Researcher: The target is 1-aminocyclopropane-1-carboxylate deaminase from Crocinitomicaceae.

Target sequence: MNTSNSIIQKVHLPIQGGELFSFDVKRDDLIDPIISGNKWRKLEYSLEKAKQLGKSGVLTFGGPFSNHLIATAKAAADADLSAVGIVRGDELNVESNPTLRACNRYGMKLIFISRSEYKRKDELDYQKELANLYSSYFIIPEGGKNYFGVIGCQHILNEATIVYDHVYLAGGTGTTAAGVLLSAPEKTKVHVVSALKGNFMRQNVKELLMMVLQNKASVEEYMLSLFEVNAYHFGGYAKVNEELIDFINYVFQATKLKLDPIYTSKALFAMVSDYKSGKIKSTDKILFIHTGGLQGAKKWIDKIDYSIDIL

Starting minibinder sequence: MLSDEEAYEIFKEFYKKHRLFFIDAGPEDLEDFFNYLLYEYGITNPQDLIKLLELFQDYFFDPEFREKIENA

Predicted starting complex, target first:
Amino acid sequence: MNTSNSIIQKVHLPIQGGELFSFDVKRDDLIDPIISGNKWRKLEYSLEKAKQLGKSGVLTFGGPFSNHLIATAKAAADADLSAVGIVRGDELNVESNPTLRACNRYGMKLIFISRSEYKRKDELDYQKELANLYSSYFIIPEGGKNYFGVIGCQHILNEATIVYDHVYLAGGTGTTAAGVLLSAPEKTKVHVVSALKGNFMRQNVKELLMMVLQNKASVEEYMLSLFEVNAYHFGGYAKVNEELIDFINYVFQATKLKLDPIYTSKALFAMVSDYKSGKIKSTDKILFIHTGGLQGAKKWIDKIDYSIDIL
Amino acid sequence: MLSDEEAYEIFKEFYKKHRLFFIDAGPEDLEDFFNYLLYEYGITNPQDLIKLLELFQDYFFDPEFREKIENA
């Protein structure tokens, strides 16, 4: 895999009063034009393990519009591996939507199962049954939430040449946060901005770290550096929509960074808010990890009304 | 741009049409819902998308809203 496109660039964002907020951005969004952001990092080591074990391909799971399915289909094709996608919904077929058509176009074999059978995907017995039925395939859990995904995400910070006081990233399944936390120096505060309501991100990260470290005391020690930010409500329903869209457009005008409205925009918005409130200071070394967010949903990115020509 | 009432009606129609999606869905399926809005419904206005994504989360985290949707 080639991650050399994920450069670290210094960004200067004008804020109220003409002050410039300066921070570094790790550009994981630039790794691949099709595979969304750091999803490539989550898949790389699973693909390498599949090859090491002599498997002919990878098998994974997703809903009918899963960005993980598309990412796996493309990544497997690029690695000359077969791909099988088990899809929730036995009423569906390859032609049911653009996501499934794209998976098929990349060569992924799609298997459609009932929703009741799909619920079993995380059961150990079911996983053993699948391993027997698909013995030539390496099984990747839904969303790439596995040991190898955490290991792959450690490289995000390992590619940095300086030690940061603060690292900010968008949260999803917790895999990226777990990897970053494992590689972070002790003094580094890792801020994970959750796009989802509910405060379960910490528990997800704990479980992923336990999968890697297998030592409760070590997991608790790493968790001291994790700071969860719940960002799903920024001042009320209608106000959040307007503020966030204005912020996305402003950031693009000022920096050329493209942010999605679910993950990366909320993460950067939270970081800027923390700067404005004095939680982080101009003398701190600050990294924003641009994970890419929804950049794989090409129609969405192309339709965001930036105030200048973005394509 | 959708009013709050129009967004609610679209979400209600989505729920009725796609009840099977909601049987097994959780808050983590927000990306799948987003793709439904784009590809199935052709909704591309960012403010409209954000409104509908917030309603999707409210379905899972606001019991009063969930009951209203399920009983409509």
């Amino acid at each position: 895999m080639n991650t050399s496109n994920s450069i670290i660039q210094k960004v200067h964002l004008p804020i109220q009063g003409g002050e410039l907020f300066s921070f570094d951005v790790k550009r994981d969004d630039l790794i691949d034009p099709i595979i969304s952001g750091n999803k490539w990092r989550k898949l790389e080591y699973s693909l390498e393990k599949a090859k090491q074990l002599g498997k002919s391909g990878v098998l994974t799971f997703g809903g009918p519009f899963s960005n993980h399915l598309i990412a796996t289909a493309k990544a497997a094709a690029d690695a000359d591996l077969s791909a099988v996608g088990i899809v929730r919904g036995d009423e569906l077929n390859v032609e049911s939507n653009p996501t499934l058509r794209a998976c098929n176009r990349y060569g992924m074999k799609l298997i459609f199962i009932s929703r009741s059978e799909y619920k079993r995907k995380d059961e150990l017995d079911y996983q053993k049954e699948l391993a027997n039925l698909y013995s030539s395939y390496f099984i990747i859990p839904e969303g790439g939430k596995n040991y190898f995904g955490v290991i792959g995400c450690q490289h995000i910070l390992n590619e940095a040449t300086i030690v940061y006081d603060h690292v900010y990233l968008a949260g999803g399944t917790g895999t990226t946060a777990a990897g970053v936390l494992l590689s972070a120096p002790e003094k580094t505060k890792v801020h994970v901005v959750s796009a989802l309501k509910g405060n379960f991100m910490r528990q997800n990260v704990k479980e992923l770290l336990m999968m890697v470290l297998q030592n409760k005391a070590s997991v608790e020690e790493y968790m001291l550096s994790l700071f969860e930010v719940n960002a799903y409500h920024f001042g009320g329903y209608a106000k959040v929509n307007e503020e966030l869209i204005d912020f996305i457009n402003y950031v693009f005008q000022a920096t050329k960074l493209k942010l999605d409205p679910i993950y990366t925009s909320k993460a950067l918005f939270a970081m800027v808010s923390d700067y404005k409130s004095g939680k982080i200071k101009s003398t701190d070394k600050i990294l924003f990890i641009h994970t890419g967010g929804l950049q794989g949903a090409k129609k969405w990115i192309d339709k965001i009304d930036y105030s200048i020509d973005i394509l | 741009m959708l009013s709050d009432e129009e967004a609610y009606e679209i979400f209600k129609e989505f729920y009725k049409k796609h009840r099977l999606f909601f049987i097994d869905a959780g808050p983590e399926d927000l990306e799948d819902f987003f793709n439904y809005l784009l590809y199935e419904y052709g909704i591309t206005n960012p403010q409209d998308l954000i409104k509908l994504l917030e309603l999707f989360q409210d379905y899972f985290f606001d019991p009063e809203f969930r009951e209203k949707i399920e009983n409509a």

All structures and changes in binding discussed here are computed predictions, unconfirmed by measurement.

The first trial combines I50Q and E54K. Binder I50 rests against target N241, I245 and P261, while binder E54 touches target Y237 and forms a salt bridge with K266. Is predicted affinity enhanced?

Modeller: No, it is diminished. No reliable pose emerges, but a polar replacement in a largely hydrophobic patch and a charge reversal could each contribute. The start remains the parent sequence.

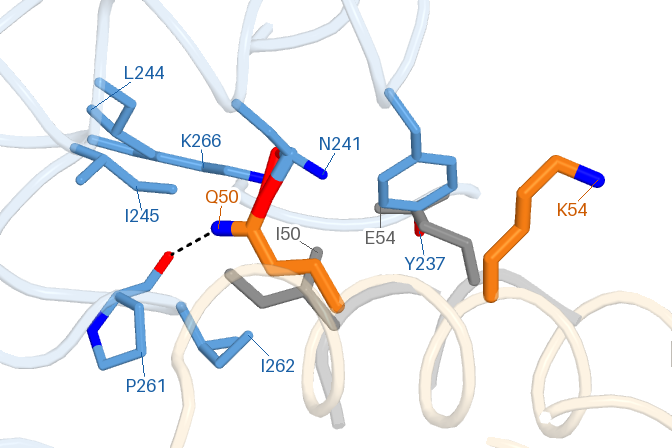
I50Q and E54K near target Y237, I245, P261 and K266, with old side chains gray, new ones orange and target residues blue. These views use one predicted model apiece and draw its polar contacts as dashes; a bond that most other predictions lack is treated as absent in the text.

Researcher: How does E54K alone, replacing the acid paired with target K266, rank against the parent sequence?

Modeller: Below it in predicted binding, so it is dropped. The pose is again uncertain, though exchanging attraction to K266 for repulsion is a plausible cause.

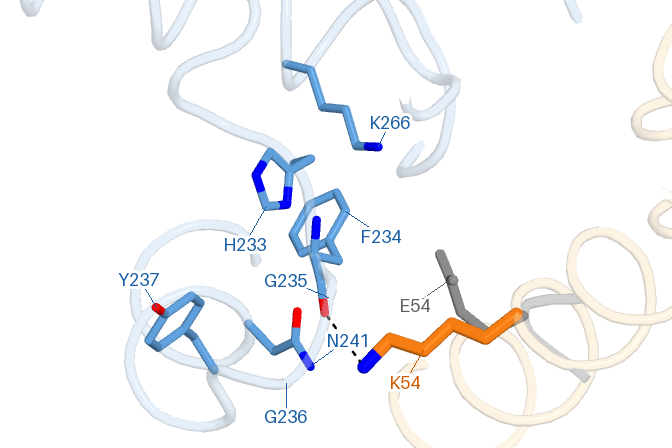
E54K near target Y237, N241 and K266.

Researcher: Binder F33 has no steady target contact, and L49 touches target W300. Is the F33Y and L49I variant predicted to bind more strongly?

Modeller: Yes, it appears to bind far more strongly, and becomes the parent sequence. Binder Y33 lies against target P64 and F65 and hydrogen-bonds to R88, while binder I49 meets target P261 and I262. The pose shifts, bringing binder H18 and F21 into contact and separating binder F34 from target W300. The added hydroxyl and the reshaped hydrophobic side chain may both help, but their effects cannot be separated.

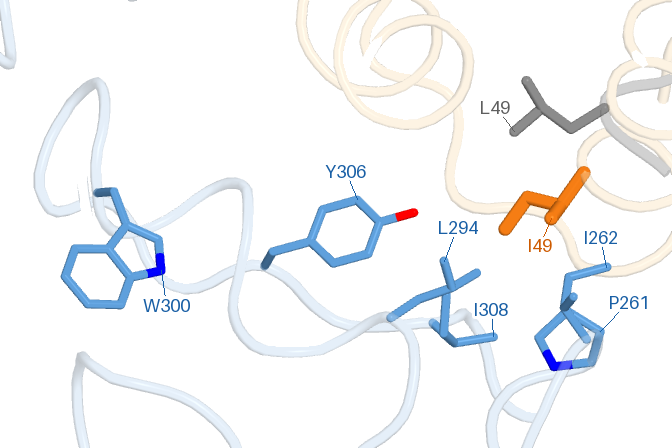
L49I among target P261, I262, L294 and W300.

Researcher: Binder I43, in a loop, has no stable partner. Binder Q57 touches target L196 and K197, hydrogen-bonding to the latter's backbone. Do I43W and Q57E reduce the hold?

Modeller: Yes, the predicted hold is greatly reduced, and neither is kept. There is no trustworthy pose to inspect. Tryptophan might disturb the loop, or a charged glutamate might suit the backbone site less well than a neutral amide.

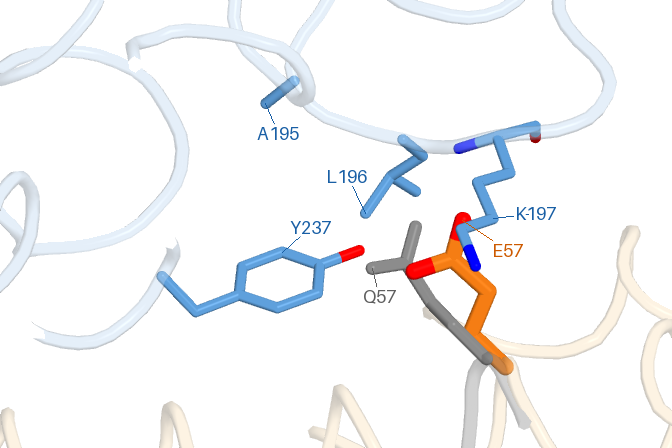
Q57E near target A195, L196 and K197, with the variant laid onto the earlier pose.

Researcher: Binder I43 still lacks a partner, and E54 now only grazes target N241. If I43K and E54L are the only differences, does binding remain the same?

Modeller: No, it is predicted to fall sharply, so the parent sequence stands. Binder K43 finds no steady contact, and L54 settles against target N241. The pose moves, and binder Y33 loses target P64 and its hydrogen bond to R88. Those losses may outweigh the contacts gained elsewhere.

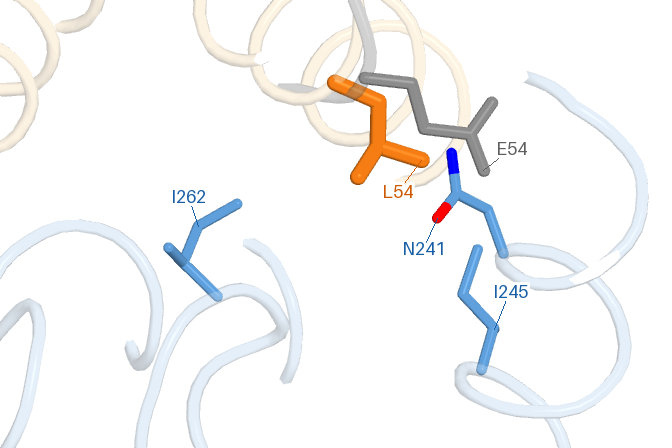
E54L near target N241, I245 and I262, with the old binder laid onto the new pose.

Researcher: D29, in the binder's second helix, forms a salt bridge with target R88. Does D29L enhance affinity?

Modeller: No, computed affinity is greatly diminished, and the substitution is discarded. Binder L29 makes no lasting contact, and the pose shifts, taking binder H18 off target F65. Leucine cannot pair with arginine, which suggests that the acid helps position the binder.

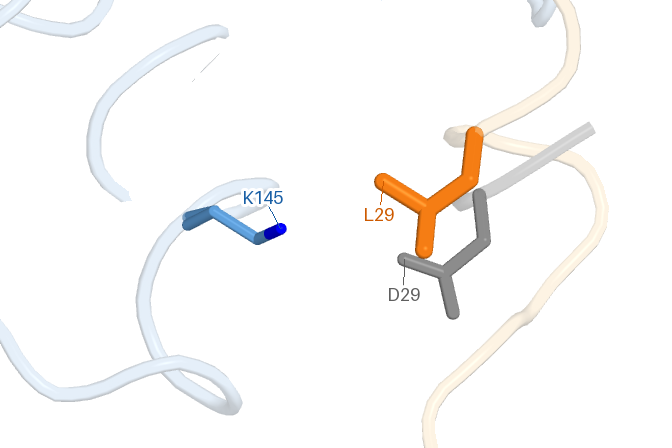
D29L and target K145, with the old binder laid onto the new pose.

Researcher: Binder D32 touches target F65 and S66 and hydrogen-bonds to the N67 backbone. Binder loop residue T44 brushes target I308 and D309. Where does D32L with T44H rank?

Modeller: Far below the parent sequence in predicted binding, so both are left behind. No dependable pose is available. Leucine's side chain cannot make that hydrogen bond, a likely cost, although T44H may contribute.

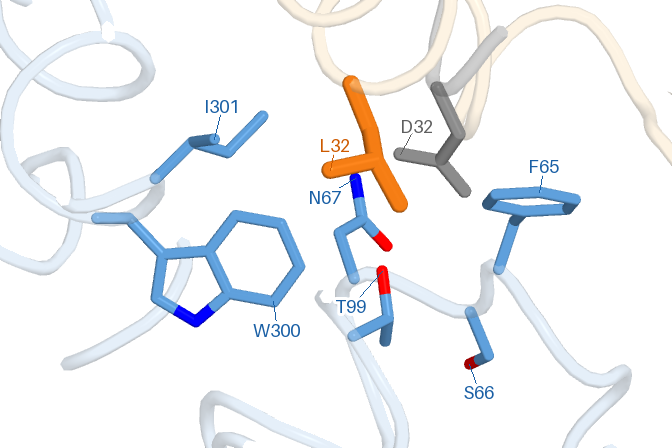
D32L beside target F65, S66 and N67.

Researcher: Y36, in the binder's second helix, lies against target F65 and P98. Is Y36W predicted to bind more strongly?

Modeller: No, it appears to bind far more weakly, so tyrosine stays. Binder W36 keeps target F65 but loses P98, and binder I23 stops packing against target R115. The larger double ring probably fits this surface poorly, despite also being aromatic.

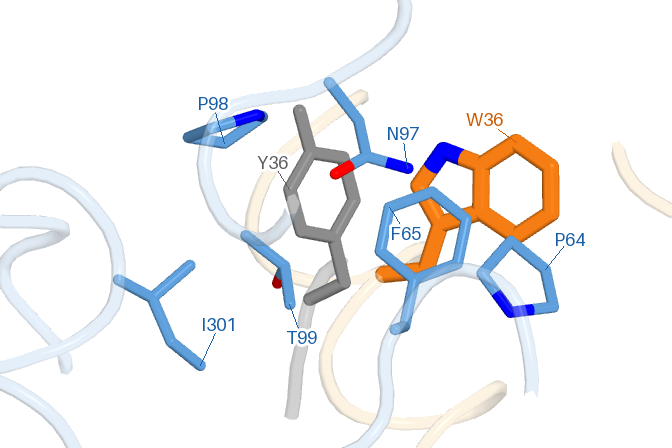
Y36W near target F65, N97 and P98.

Researcher: In the binder's third helix, Q47 touches target I245, and L53 touches target L196 and I262. Do Q47Y and L53F loosen the hold?

Modeller: No, the modelled hold becomes firmer, and both enter the parent sequence. Binder Y47 spans target N241, E242 and I245, while binder F53 adds target A195 to leucine's contacts. Binder L30, F34 and L38 also gain packing. The rings may fill this largely hydrophobic region more completely, though neither can be credited alone.

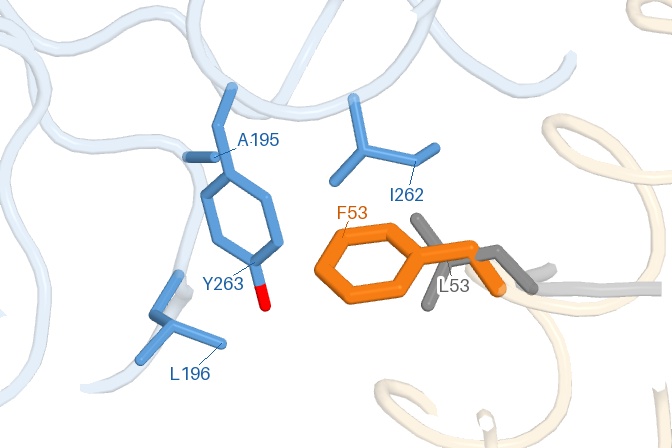
L53F among target A195, L196, I262 and Y263.

Researcher: Binder F14 just reaches target F65, and binder loop residue D24 forms a salt bridge with target K119. With F14M and D24W, does binding remain the same?

Modeller: No, a large decrease is predicted, and neither carries forward. Binder M14 has no steady contact, and W24 leans on target R115. Binder L20 and I23 lose contacts with that arginine, so tryptophan may be displacing them. Methionine might also unsettle the binder's first helix, where H18 loses target F65.

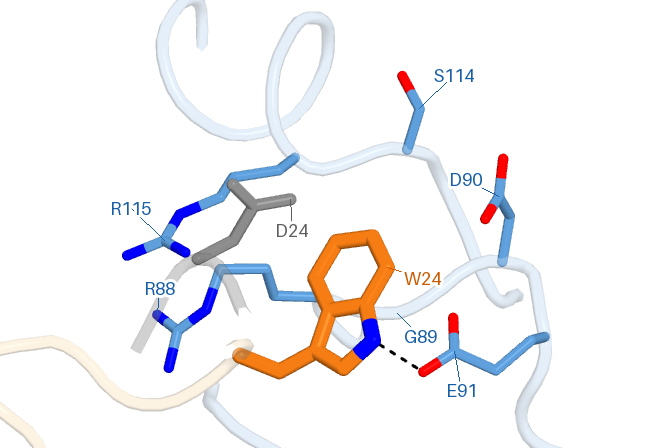
D24W near target R88, E91 and R115, with the old binder laid onto the new pose.

Researcher: Binder D29 pairs with target R88 but sits near the like-charged target E142. Does D29E enhance affinity?

Modeller: No, predicted affinity is comparable, and D29 stays. Glutamate keeps both the salt bridge and the acidic neighbour. Taken with D29L, this suggests that charge matters more here than length.

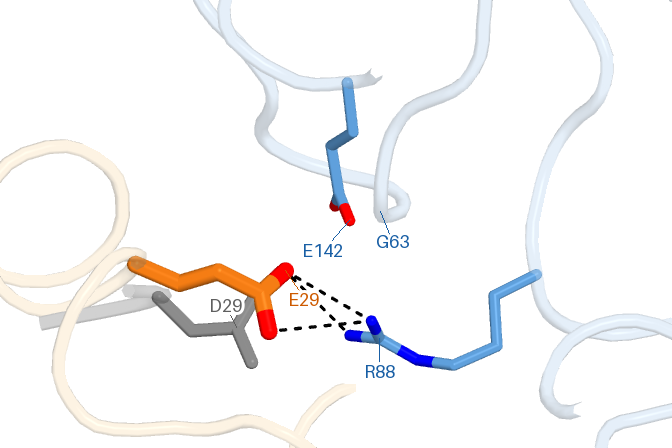
D29E near target G63, R88 and E142.

Researcher: F61, in the binder's third helix, covers target K197, G198 and F200. How does F61Y rank?

Modeller: Level with the parent sequence in predicted binding, so it is not adopted. Binder Y61 retains target K197 and F200. The ring probably does the useful work, with the hydroxyl adding little.

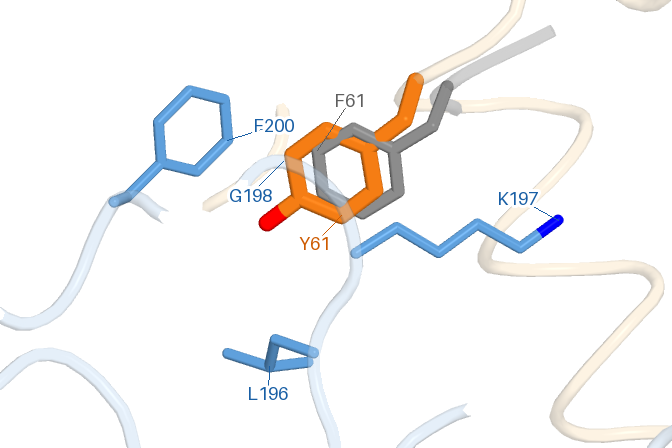
F61Y beside target K197, G198 and F200.

Researcher: Binder D24 pairs with target K119, while binder N35 skims target N67, L294, A297 and K298. Is D24R with N35Q predicted to bind more strongly?

Modeller: No, it appears comparable, and the parent sequence stands. Binder R24 puts a positive charge near target K119, while binder Q35 hydrogen-bonds to target N67 and touches L294. A loss and a gain may cancel, or both may be small. Either way, this salt bridge seems dispensable in this combination.

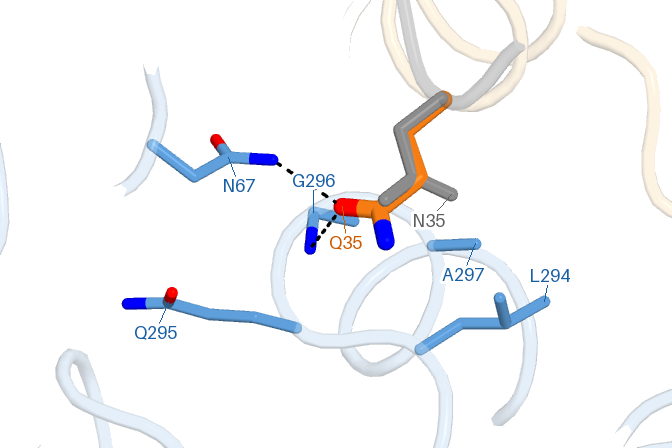
N35Q near target N67, L294 and A297.

Researcher: F21, in the binder's first helix, contacts target P64, F65 and L92. Does F21A reduce the hold?

Modeller: No, the predicted hold becomes firmer, and A21 joins the parent sequence. Alanine touches only target F65, so the contacts do not explain the gain. Perhaps the large ring crowds this spot.

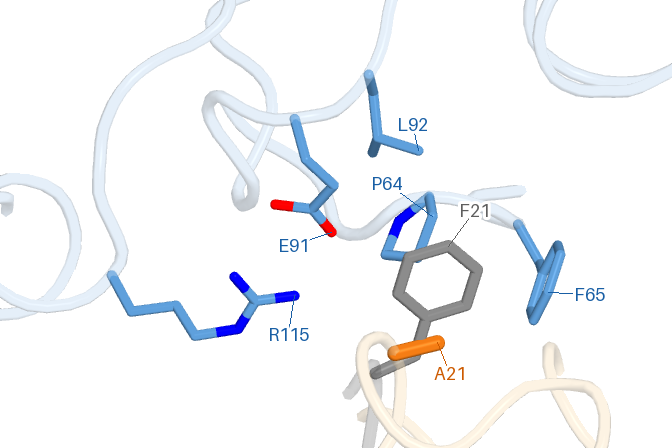
F21A near target P64, F65 and L92.

Researcher: Binder E28 lies near the like-charged target E142, and binder E31 rests on target Y263. With E28S and E31K, does binding remain the same?

Modeller: Yes, it is predicted to stay about the same, and neither is retained. Binder S28 only grazes target E142, and binder K31 still meets target Y263. The repulsion may be mild, and the tyrosine may accept either long side chain, although offsetting effects remain possible.

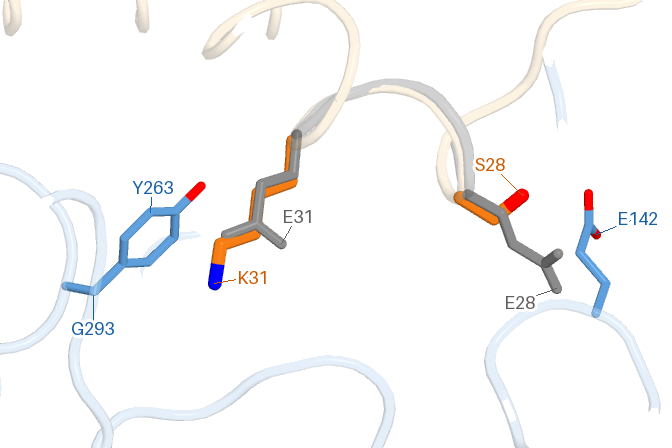
E31K and E28S with target E142, Y263 and G293.

Researcher: Binder D32 touches target F65 and S66 and hydrogen-bonds to both backbone and side chain of N67. Binder Q57 touches target L196 and K197 and bonds to the A195 and K197 backbones. Do D32N and Q57E enhance affinity?

Modeller: No, computed affinity is diminished, and both are dropped. Binder N32 keeps the same contacts, whereas E57 loses target L196 and the A195 hydrogen bond. Charged glutamate cannot donate a hydrogen bond as glutamine does, making Q57E the likelier cause, though no trial isolates it.

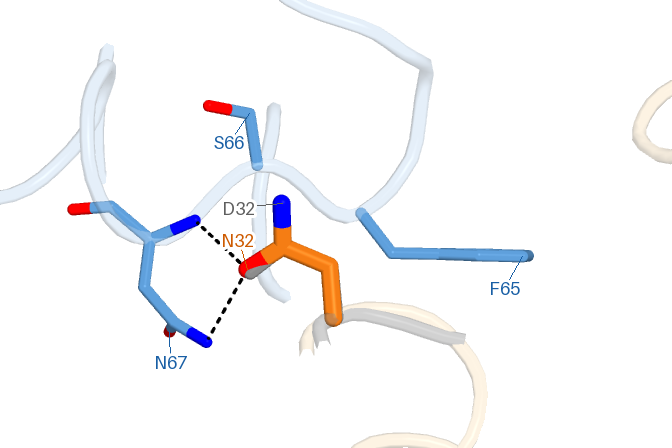
D32N beside target F65, S66 and N67.

Researcher: Which design ranks best overall?

Modeller: The one carrying F21A, F33Y, Q47Y, L49I and L53F, which is predicted to bind far better than the start, with a confidently modelled interface.

Its sequence: MLSDEEAYEIFKEFYKKHRLAFIDAGPEDLEDYFNYLLYEYGITNPYDIIKLFELFQDYFFDPEFREKIENA

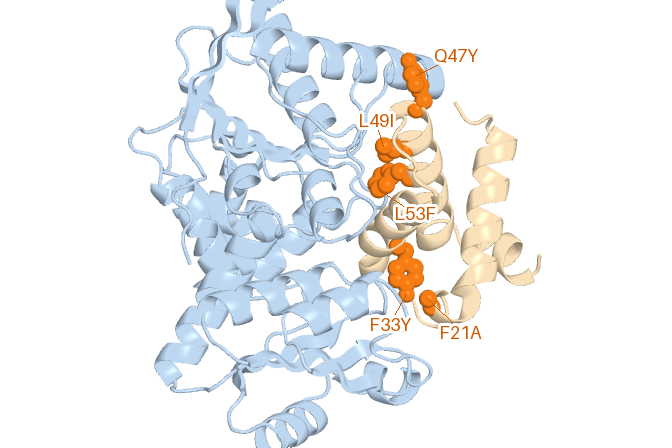
The final complex, with the target pale blue, the binder pale orange and side chains that differ from the start as orange spheres.

Researcher: What does this target want from a binder?

Modeller: On the binder's second helix, the predictions favor an acid at 29 for target R88, a hydrogen-bonding aspartate at 32 for target N67, and tyrosines at 33 and 36 around target F65. On the first helix, they prefer alanine to phenylalanine at 21.

On the third helix, they favor binder Y47, I49, I50 and F53 against the hydrophobic surface of target L196, I245, P261 and I262. Binder 57 appears suited to a neutral amide facing the backbone of target A195 and K197, and binder 61 accepts phenylalanine or tyrosine.

The predictions argue against leucine at binder 29, tryptophan at 36 and lysine at 54. D24W, D32L, I50Q, E54L, Q57E and substitutions at binder 43 also warrant caution, although that evidence comes only from paired changes.